Biochemist: The target is a DUF5678 domain-containing protein from Bacteria candidate phyla: MKKRDDLKILYEKVYSEPKYKGKHIIIIGGRIFAAKTGLTASKMLEELIKKHPRSTPSLTYIPKADTLILLK

The starting antibody Fv, numbered sequentially along each chain, is: VH: QVQLQESGGGLVNLGGSMTLSCVASGFTFSDYEMSWVRQTPEKTLELVAAINEKGRYTYYPDTLKGRVTISRDNAKKTLYLQMSSLNFEDTALYYCARQNDELFAIDYWGQGTTVTVSS VL: DIELTQSPPSLPVSLGDQVSISCRSSQSWRLLFINLHLHWYLQKPGQSPKLVIYKVSNRASGVPDRFSGSGSGTDFTLKISRVAAEDLGLYFCSQDLFGRSTFGSGTKLEIK

Backbone model:
């Protein structure tokens, strides 16, 4: 999956969804996975890479805040 | 307000074992991933171990695997580091550290507890 | 996986100088926003490290505006305009990959 496709998924399906706030996000093979903390996400990533050996994951974190906080 | 207090350091013989503790206050301990970071006499900072908020997942550098164990007791707001087969390279100041997942960074450090390995 | 190359290892200064400290990351992942997770710590003598700059360019609470951070890709810089006595100590850059913190080798800022 391309980095550009993952950015579309992030904007269209992740950023708008309240359940992803305050979560680490893994996008791999067009699918979205979430974890509360970094080590949980890291463990999840290890398993996902084994299951999807030809896919490149995209990783990010969704802030908890609902307000615009310092766009630079 | 956030406080991390390490204890359990001291002098230990080559090949020995010890356990460090860190008592946390001023935040909801069970919400946070925690780590141990040591500072060598050369002032180099090295991650020793990390543990997720529930204590289920851990990370250790390859050079330390098999001789260190990180654990936590969320009811007691306490983080632990158990070390065995200590060698001279383990002499360091050991910090308890709180991970901030939004920053992707350690945001609070304790004052450290010193471990000195002697023969 | 991440290696941080920090330079110089020692930086002798006079008070009032402008100084720069460099940090280069070996990180090459195709991650969204990962290169924004470069941080700077100051460890004053006898103290624990404290966060000075987070996410490349943001000052931590209570940090004076003479501190600034910049960089992109793999190359990052901490600048201090008009160094004061309270700025002396050991500076570390750091990157964190999901709870796996990596630190630069340190830069000692000291009086000539």
């Amino acid at each position: 999956m391309k980095k550009r496709d993952d950015l579309k998924i992030l904007y269209e399906k992740v950023y708008s969804e309240p359940k992803y706030k305050g979560k680490h996000i893994i996008i791999i093979g067009g699918r979205i996975f979430a974890a509360k903390t970094g080590l949980t996400a890291s463990k999840m990533l290890e398993e996902l890479i084994k299951k999807h050996p030809r896919s490149t994951p995209s990783l990010t974190y969704i802030p908890k805040a609902d307000t615009l906080i310092l766009l630079k | 307000q956030v406080q991390l207090q390490e204890s359990g350091g001291g002098l230990v013989n080559l090949g020995g074992s010890m356990t460090l503790s860190c008592v946390a206050s001023g935040f909801t301990f069970s919400d946070y991933e925690m780590s141990w970071v040591r500072q060598t006499p050369e002032k180099t900072l090295e991650l020793v171990a990390a543990i997720n908020e529930k204590g289920r997942y851990t990370y250790y550098p390859d050079t330390l695997k098999g001789r260190v164990t990180i654990s936590r007791d969320n009811a007691k707001k306490t983080l632990y580091l158990q070390m065995s087969s200590l060698n001279f390279e383990d002499t360091a100041l050991y910090y308890c550290a709180r991970q901030n997942d939004e920053l992707f960074a350690i945001d609070y450090w304790g004052q450290g507890t010193t471990v000195t390995v002697s023969s | 996986d991440i290696e941080l190359t920090q330079s110089p290892p020692s930086l002798p200064v006079s008070l009032g100088d402008q100084v720069s400290i460099s940090c280069r990351s070996s990180q090459s992942w195709r991650l969204l926003f990962i290169n924004l997770h470069l941080h700077w710590y100051l460890q004053k003598p006898g103290q624990s490290p404290k966060l000075v700059i987070y996410k490349v360019s943001n000052r931590a609470s209570g940090v004076p505006d003479r501190f600034s951070g910049s960089g992109s890709g793999t190359d990052f810089t901490l600048k201090i305009s008009r160094v004061a006595a309270e700025d002396l100590g050991l500076y570390f850059c750091s990157q964190d990959l999901f709870g796996r913190s990596t630190f630069g080798s340190g830069t000692k800022l000291e009086i000539k």

Structural biologist: Every structure and binding outcome here is predicted, and none is measured.

Biochemist: What does heavy E102->I + light L31->I do?

Structural biologist: Heavy E102, in CDR-H3, rests against target Y61 and P63, and light L31, in CDR-L1, against target L59. The pair is predicted to impair binding. No reliable pose emerges, so the contacts cannot say why.

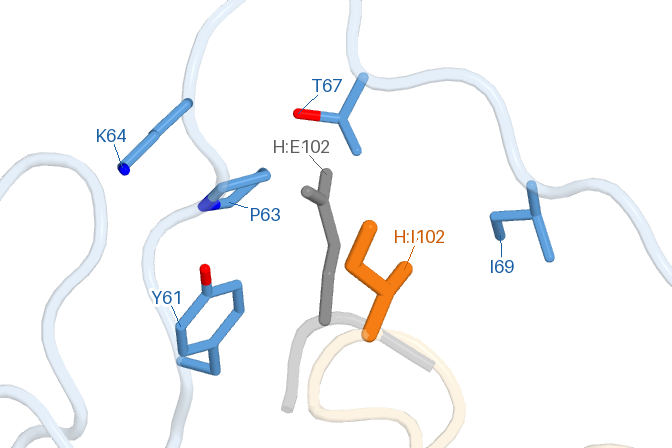
Heavy E102->I near target Y61, P63 and K64, with the old side chain gray, the new one orange and target residues blue. Throughout, dashed lines are the polar contacts of just the one model drawn; the discussion ignores those that don't recur across predictions.

Biochemist: And heavy E102->M + light F98->T?

Structural biologist: Besides heavy E102, this replaces a CDR-L3 ring lying against target G38, A41, S42 and L59. Predicted binding is weaker, and the placement uncertain. Threonine may be too small and polar for that patch, though methionine could also be responsible.

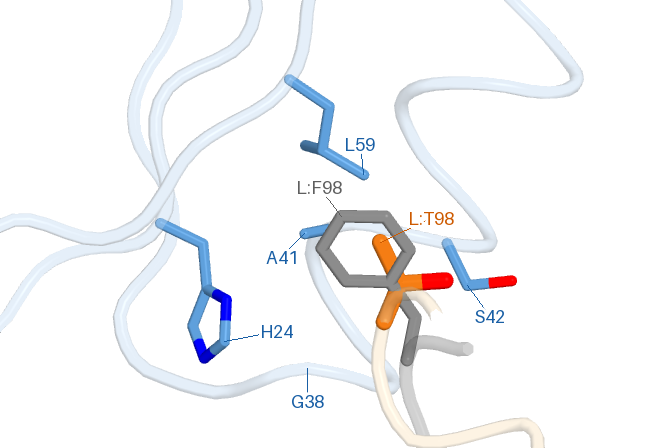
Light F98->T near target G38, A41, S42 and L59.

Biochemist: What about heavy D101->E + heavy F104->L?

Structural biologist: Both CDR-H3 residues touch target H24 and Y61. Heavy D101 also meets target T37 and hydrogen-bonds to H24 and the G38 backbone. This variant ranks far better and becomes the parent sequence. Glutamate keeps both bonds, leucine stays against target Y61, and heavy E102 gains a salt bridge to target K64, although heavy D31, N52 and E53 lose polar contacts. A longer acid beside a smaller neighbor may seat the loop better, but neither change is isolated.

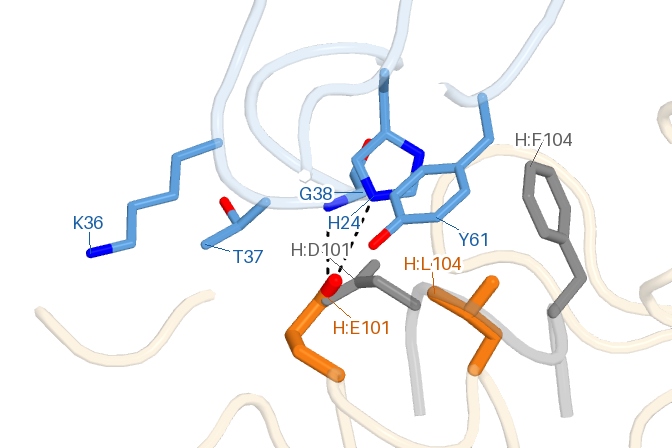
Heavy D101->E + heavy F104->L near target H24, T37, G38 and Y61.

Biochemist: How does heavy N52->D + heavy E101->L + light R30->A fare?

Structural biologist: Heavy N52, in CDR-H2, touches target L39, and heavy E101 holds those hydrogen bonds. Light R30, in CDR-L1, pairs with target D6 and contacts M1, K3, T56, S58 and L59. Predicted binding is far weaker, with no dependable pose. Leucine and alanine cannot make the old side chains' polar bonds, which plausibly contributes.

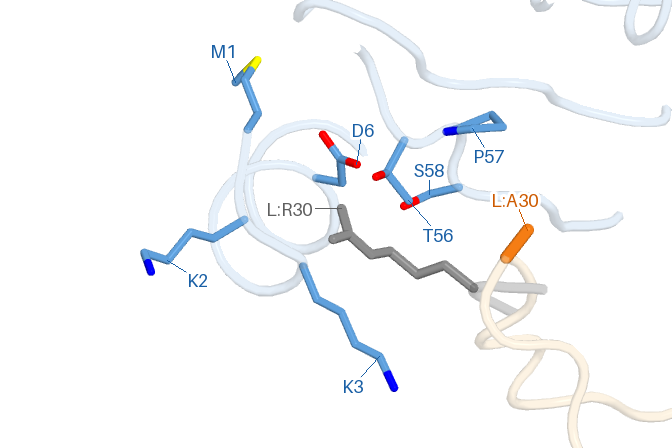
Light R30->A, laid onto the parent's pose, near target M1, K3, D6 and T56.

Biochemist: Take heavy E53->D + light N35->Q.

Structural biologist: Heavy E53, in CDR-H2, only grazes target T37, and light N35, in CDR-L1, has no lasting contact. The variant ranks worse. Neither replacement adds a contact, while heavy E102 trades target K64 for Y61 and light W29 leaves target L45 and I49. The cost may therefore be indirect.

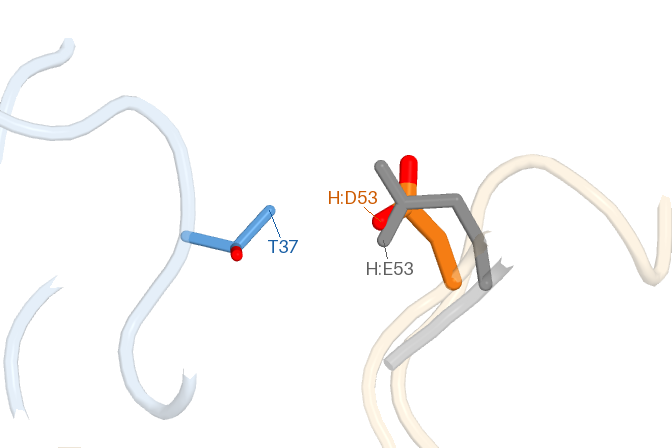
Heavy E53->D beside target T37.

Biochemist: What happens with heavy E101->D + light L32->V?

Structural biologist: Heavy E101 bonds to target H24 and G38. Light L32, in CDR-L1, touches target K3, L7, L10 and S58, and its backbone bonds to L59 and T60. Together the changes are predicted to impair binding. Aspartate keeps both bonds, but the pose shifts, valine misses target L7 and L10, and the bridge to target K64 disappears. Either shortening could be the cause.

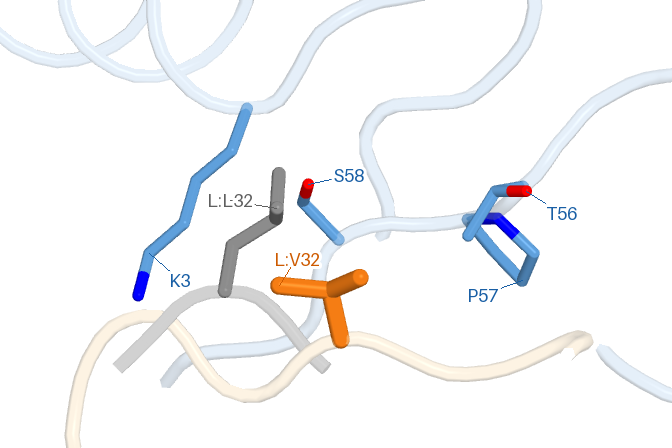
Light L32->V, with the parent laid onto the new pose, near target K3, T56, P57 and S58.

Biochemist: And heavy Y57->R + light L32->Y + light F98->Y?

Structural biologist: Alongside light L32, this alters heavy Y57 in CDR-H2, which lies against target T40 and K43, and light F98, now nestled among target H24, I26, A41, S42, L45 and L59. It ranks far worse and has no trustworthy pose. Arginine might repel target K43, or a hydroxyl might suit that largely nonpolar pocket poorly.

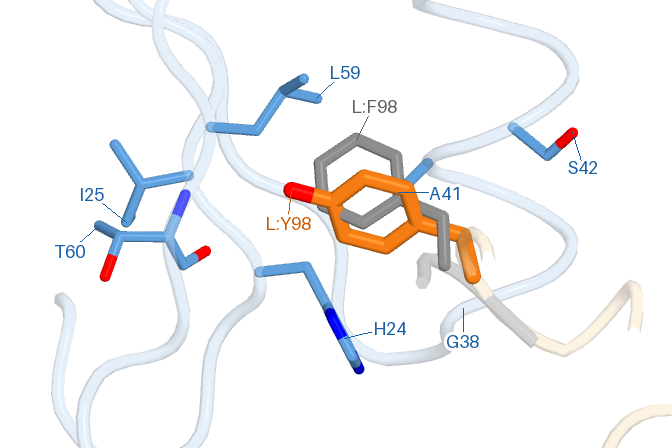
Light F98->Y near target H24, A41, S42 and L59.

Biochemist: What of heavy E53->H + light L97->V + light F98->W?

Structural biologist: Heavy E53 brushes target T37, light L97 in CDR-L3 touches target L59, and light F98 fills the pocket. Predicted binding is much weaker. Histidine rests on target T37 and tryptophan hydrogen-bonds to H24, but valine loses L59, and contacts elsewhere rearrange. The larger ring may crowd the site, though three changes blur the cause.

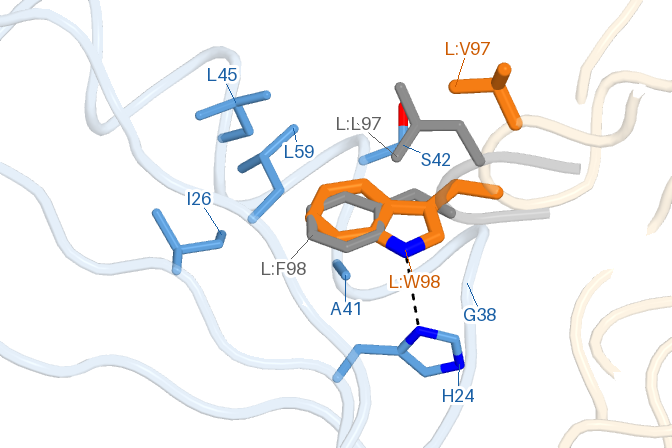
Light F98->W + light L97->V near target H24, I26, L45 and L59.

Biochemist: How about heavy E33->D + light F98->L + light G99->N?

Structural biologist: Heavy E33, in CDR-H1, hydrogen-bonds to target T37 and the L39 backbone. Light F98 occupies the pocket, and neighboring light G99 skims target G38 and L39. This is predicted to improve binding, so it becomes the parent sequence. The pose shifts: aspartate adds a bond to the target G38 backbone, leucine covers G38, A41, S42 and L59, and asparagine touches G38. Heavy D31 regains its salt bridge to target K36, and heavy N52 and E53 their bonds to target T40 and T37, while the K64 bridge goes. Smaller side chains at heavy 33 and light 98 may let this helix end settle in more snugly.

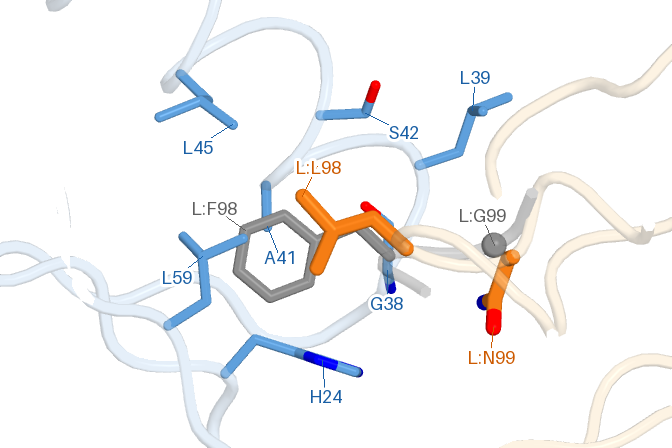
Light F98->L + light G99->N near target G38, L39, A41 and S42.

Biochemist: What does heavy E101->I + heavy E102->W + light L32->S give?

Structural biologist: Heavy E101 bonds to target H24 and G38, and heavy E102 to target Y61 and the K64 backbone. Light L32 touches target K3 and T56 and pairs with the L59 backbone. The variant ranks far worse, without a credible pose. Replacing both acids with hydrophobic residues probably leaves their polar partners unsatisfied.

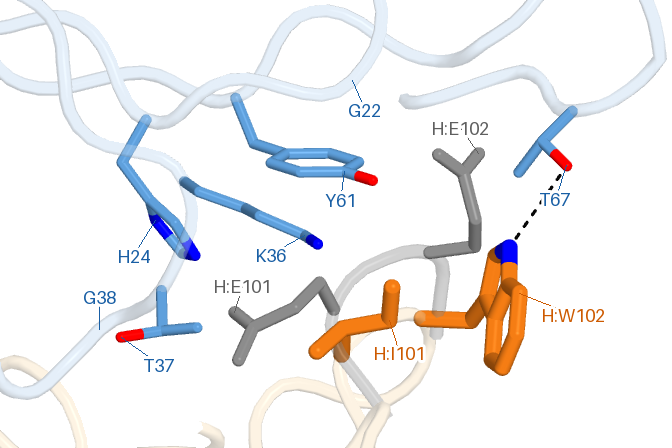
Heavy E101->I + heavy E102->W near target H24, T37, G38 and Y61.

Biochemist: And light N35->Q + light D96->N?

Structural biologist: Neither light N35 nor light D96, in CDR-L3, steadily contacts the target. Predicted binding is stronger, and this becomes the parent sequence. Glutamine hydrogen-bonds to target T60 and the Y61 backbone, while light N96 stays out of contact and light I34 leaves target L59. Extra reach is a likely explanation, though losing a charge may contribute. The same glutamine found no partner earlier, so its value seems to depend on the pose.

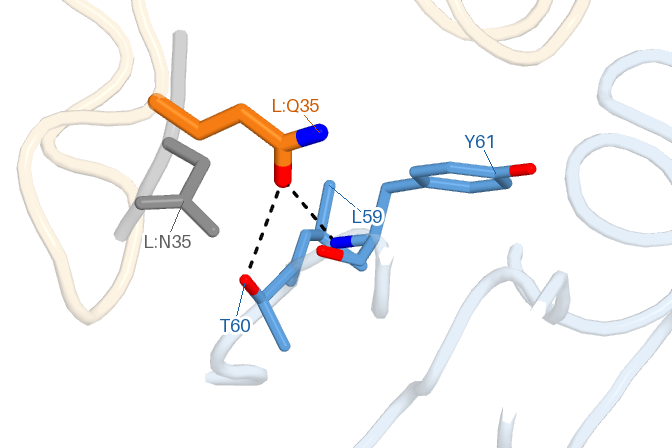
Light N35->Q near target L59, T60 and Y61.

Biochemist: What about heavy D33->E + heavy E101->D + light F33->M?

Structural biologist: Heavy D33 bonds to target T37 and L39, heavy E101 bonds to target H24 and G38 and touches Y61, and light F33, in CDR-L1, lies against target L7 and L10. The combination is predicted to impair binding greatly. Both acids keep their bonds, and heavy E33 adds one to the target T40 backbone, but heavy D101 loses target Y61 and methionine moves to target L59. Acid length may matter, though the contacts hardly explain so large a drop.

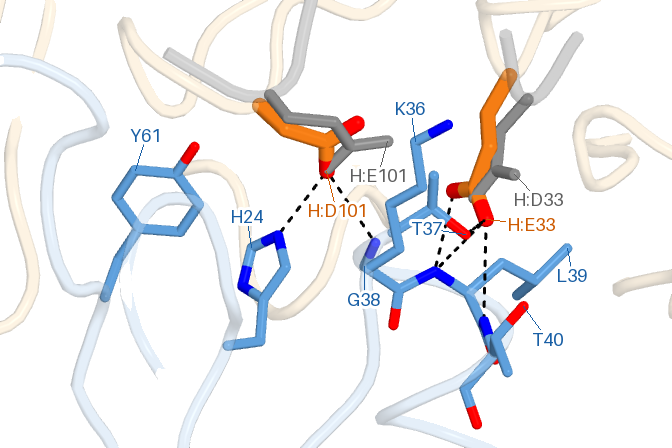
Heavy D33->E + heavy E101->D near target H24, T37, G38 and L39.

Biochemist: How does heavy K54->D + light S101->P compare?

Structural biologist: These positions, in CDR-H2 and CDR-L3, make no persistent target contact. Predicted binding is essentially unchanged, and the parent sequence stays. The replacements also sit clear, presumably explaining the tolerance.

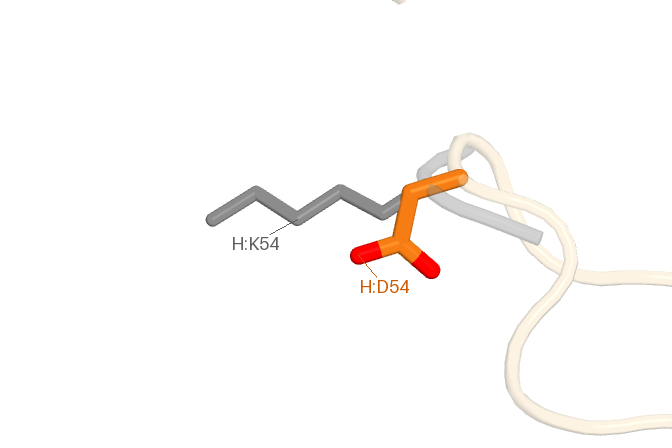
Heavy K54->D, with no target residue close enough to draw.

Biochemist: And light R30->L + light L32->Y?

Structural biologist: Light R30 is now out of steady contact, while light L32 touches target S58 and pairs with the L59 backbone. The variant ranks about the same and is not kept. Light L30 stays clear, and tyrosine loses target S58 but retains the backbone bond, which may matter more than the side chain.

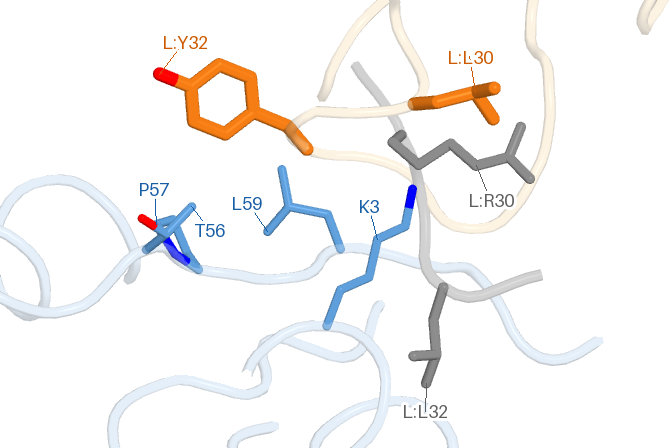
Light R30->L + light L32->Y, with the parent laid onto the new pose, near target K3, T56, P57 and L59.

Biochemist: What follows from heavy K54->D + light F33->G?

Structural biologist: Heavy K54 touches nothing steadily, and light F33 covers target L7 and L10. Predicted binding holds about level, leaving the parent sequence in place. Glycine gives up both contacts. Since heavy K54->D also appeared in another neutral variant, that ring seems dispensable.

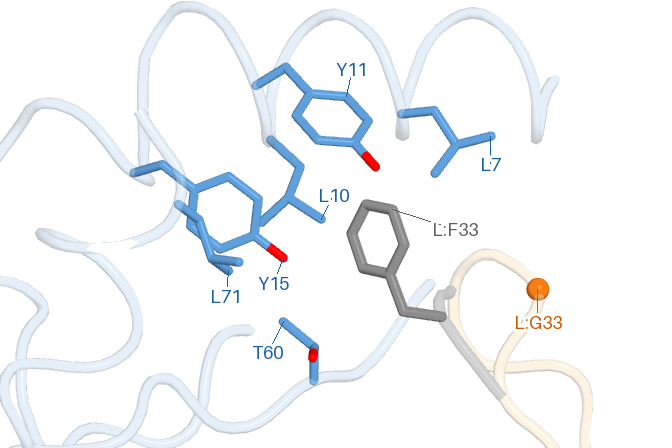
Light F33->G near target L7 and L10.

Biochemist: And heavy D33->E + heavy E101->D + heavy E102->D?

Structural biologist: These acids bond, respectively, to target T37 and L39, H24 and G38, and Y61 and K64. The variant ranks worse. Most bonds survive and heavy D102 forms a salt bridge with target K64, but heavy A50 loses target L39. Both variants combining heavy E33 with heavy D101 on this parent fall behind, suggesting that geometry matters beyond charge.

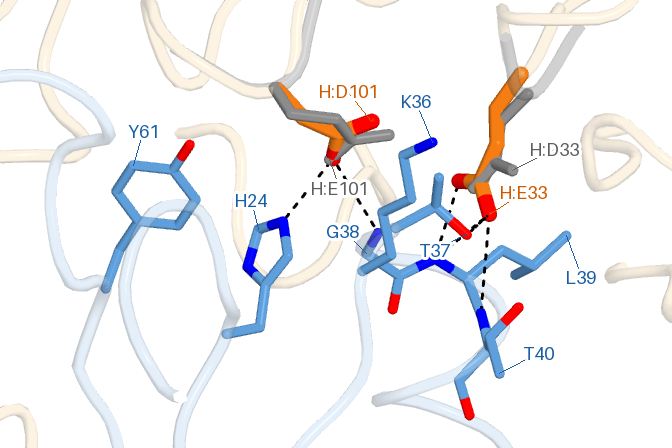
Heavy D33->E + heavy E101->D near target H24, T37, L39 and Y61.

Biochemist: Which design comes out best?

Structural biologist: The one carrying heavy E33->D + heavy D101->E + heavy F104->L + light N35->Q + light D96->N + light F98->L + light G99->N. It ranks far better than the start, with a confidently predicted interface: VH: QVQLQESGGGLVNLGGSMTLSCVASGFTFSDYDMSWVRQTPEKTLELVAAINEKGRYTYYPDTLKGRVTISRDNAKKTLYLQMSSLNFEDTALYYCARQNEELLAIDYWGQGTTVTVSS VL: DIELTQSPPSLPVSLGDQVSISCRSSQSWRLLFIQLHLHWYLQKPGQSPKLVIYKVSNRASGVPDRFSGSGSGTDFTLKISRVAAEDLGLYFCSQNLLNRSTFGSGTKLEIK

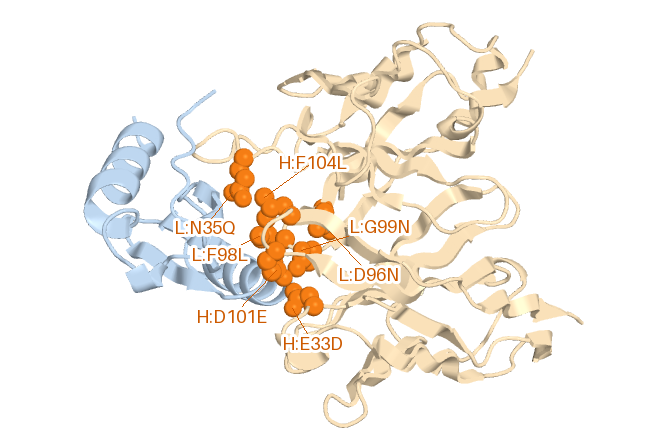
The final complex, target pale blue and binder pale orange, with side chains that differ from the start as orange spheres.

Biochemist: So what does this target want?

Structural biologist: The predictions favor acids around target H24, K36 to L39, and Y61: aspartate at heavy 31 and 33, and glutamate at heavy 53, 101 and 102. Heavy A50, N52 and Y57 cover target L39, T40 and K43. Leucines suit heavy 104, against target Y61, and light 98, against target H24, G38, A41 and S42, with light N99 alongside. Light Q35 and the light 32 backbone bond to the target's L59 to Y61 strand, and light R100 pairs with target E46. Heavy 54 and light 30, 32, 33 and 101 appear tolerant in the final pose.

The predictions disfavor variants with hydrophobic residues at heavy 101 or 102, swapped acid lengths at heavy 33 and 101, or threonine, tyrosine or tryptophan at light 98. Because changes always come in groups, each preference remains an inference.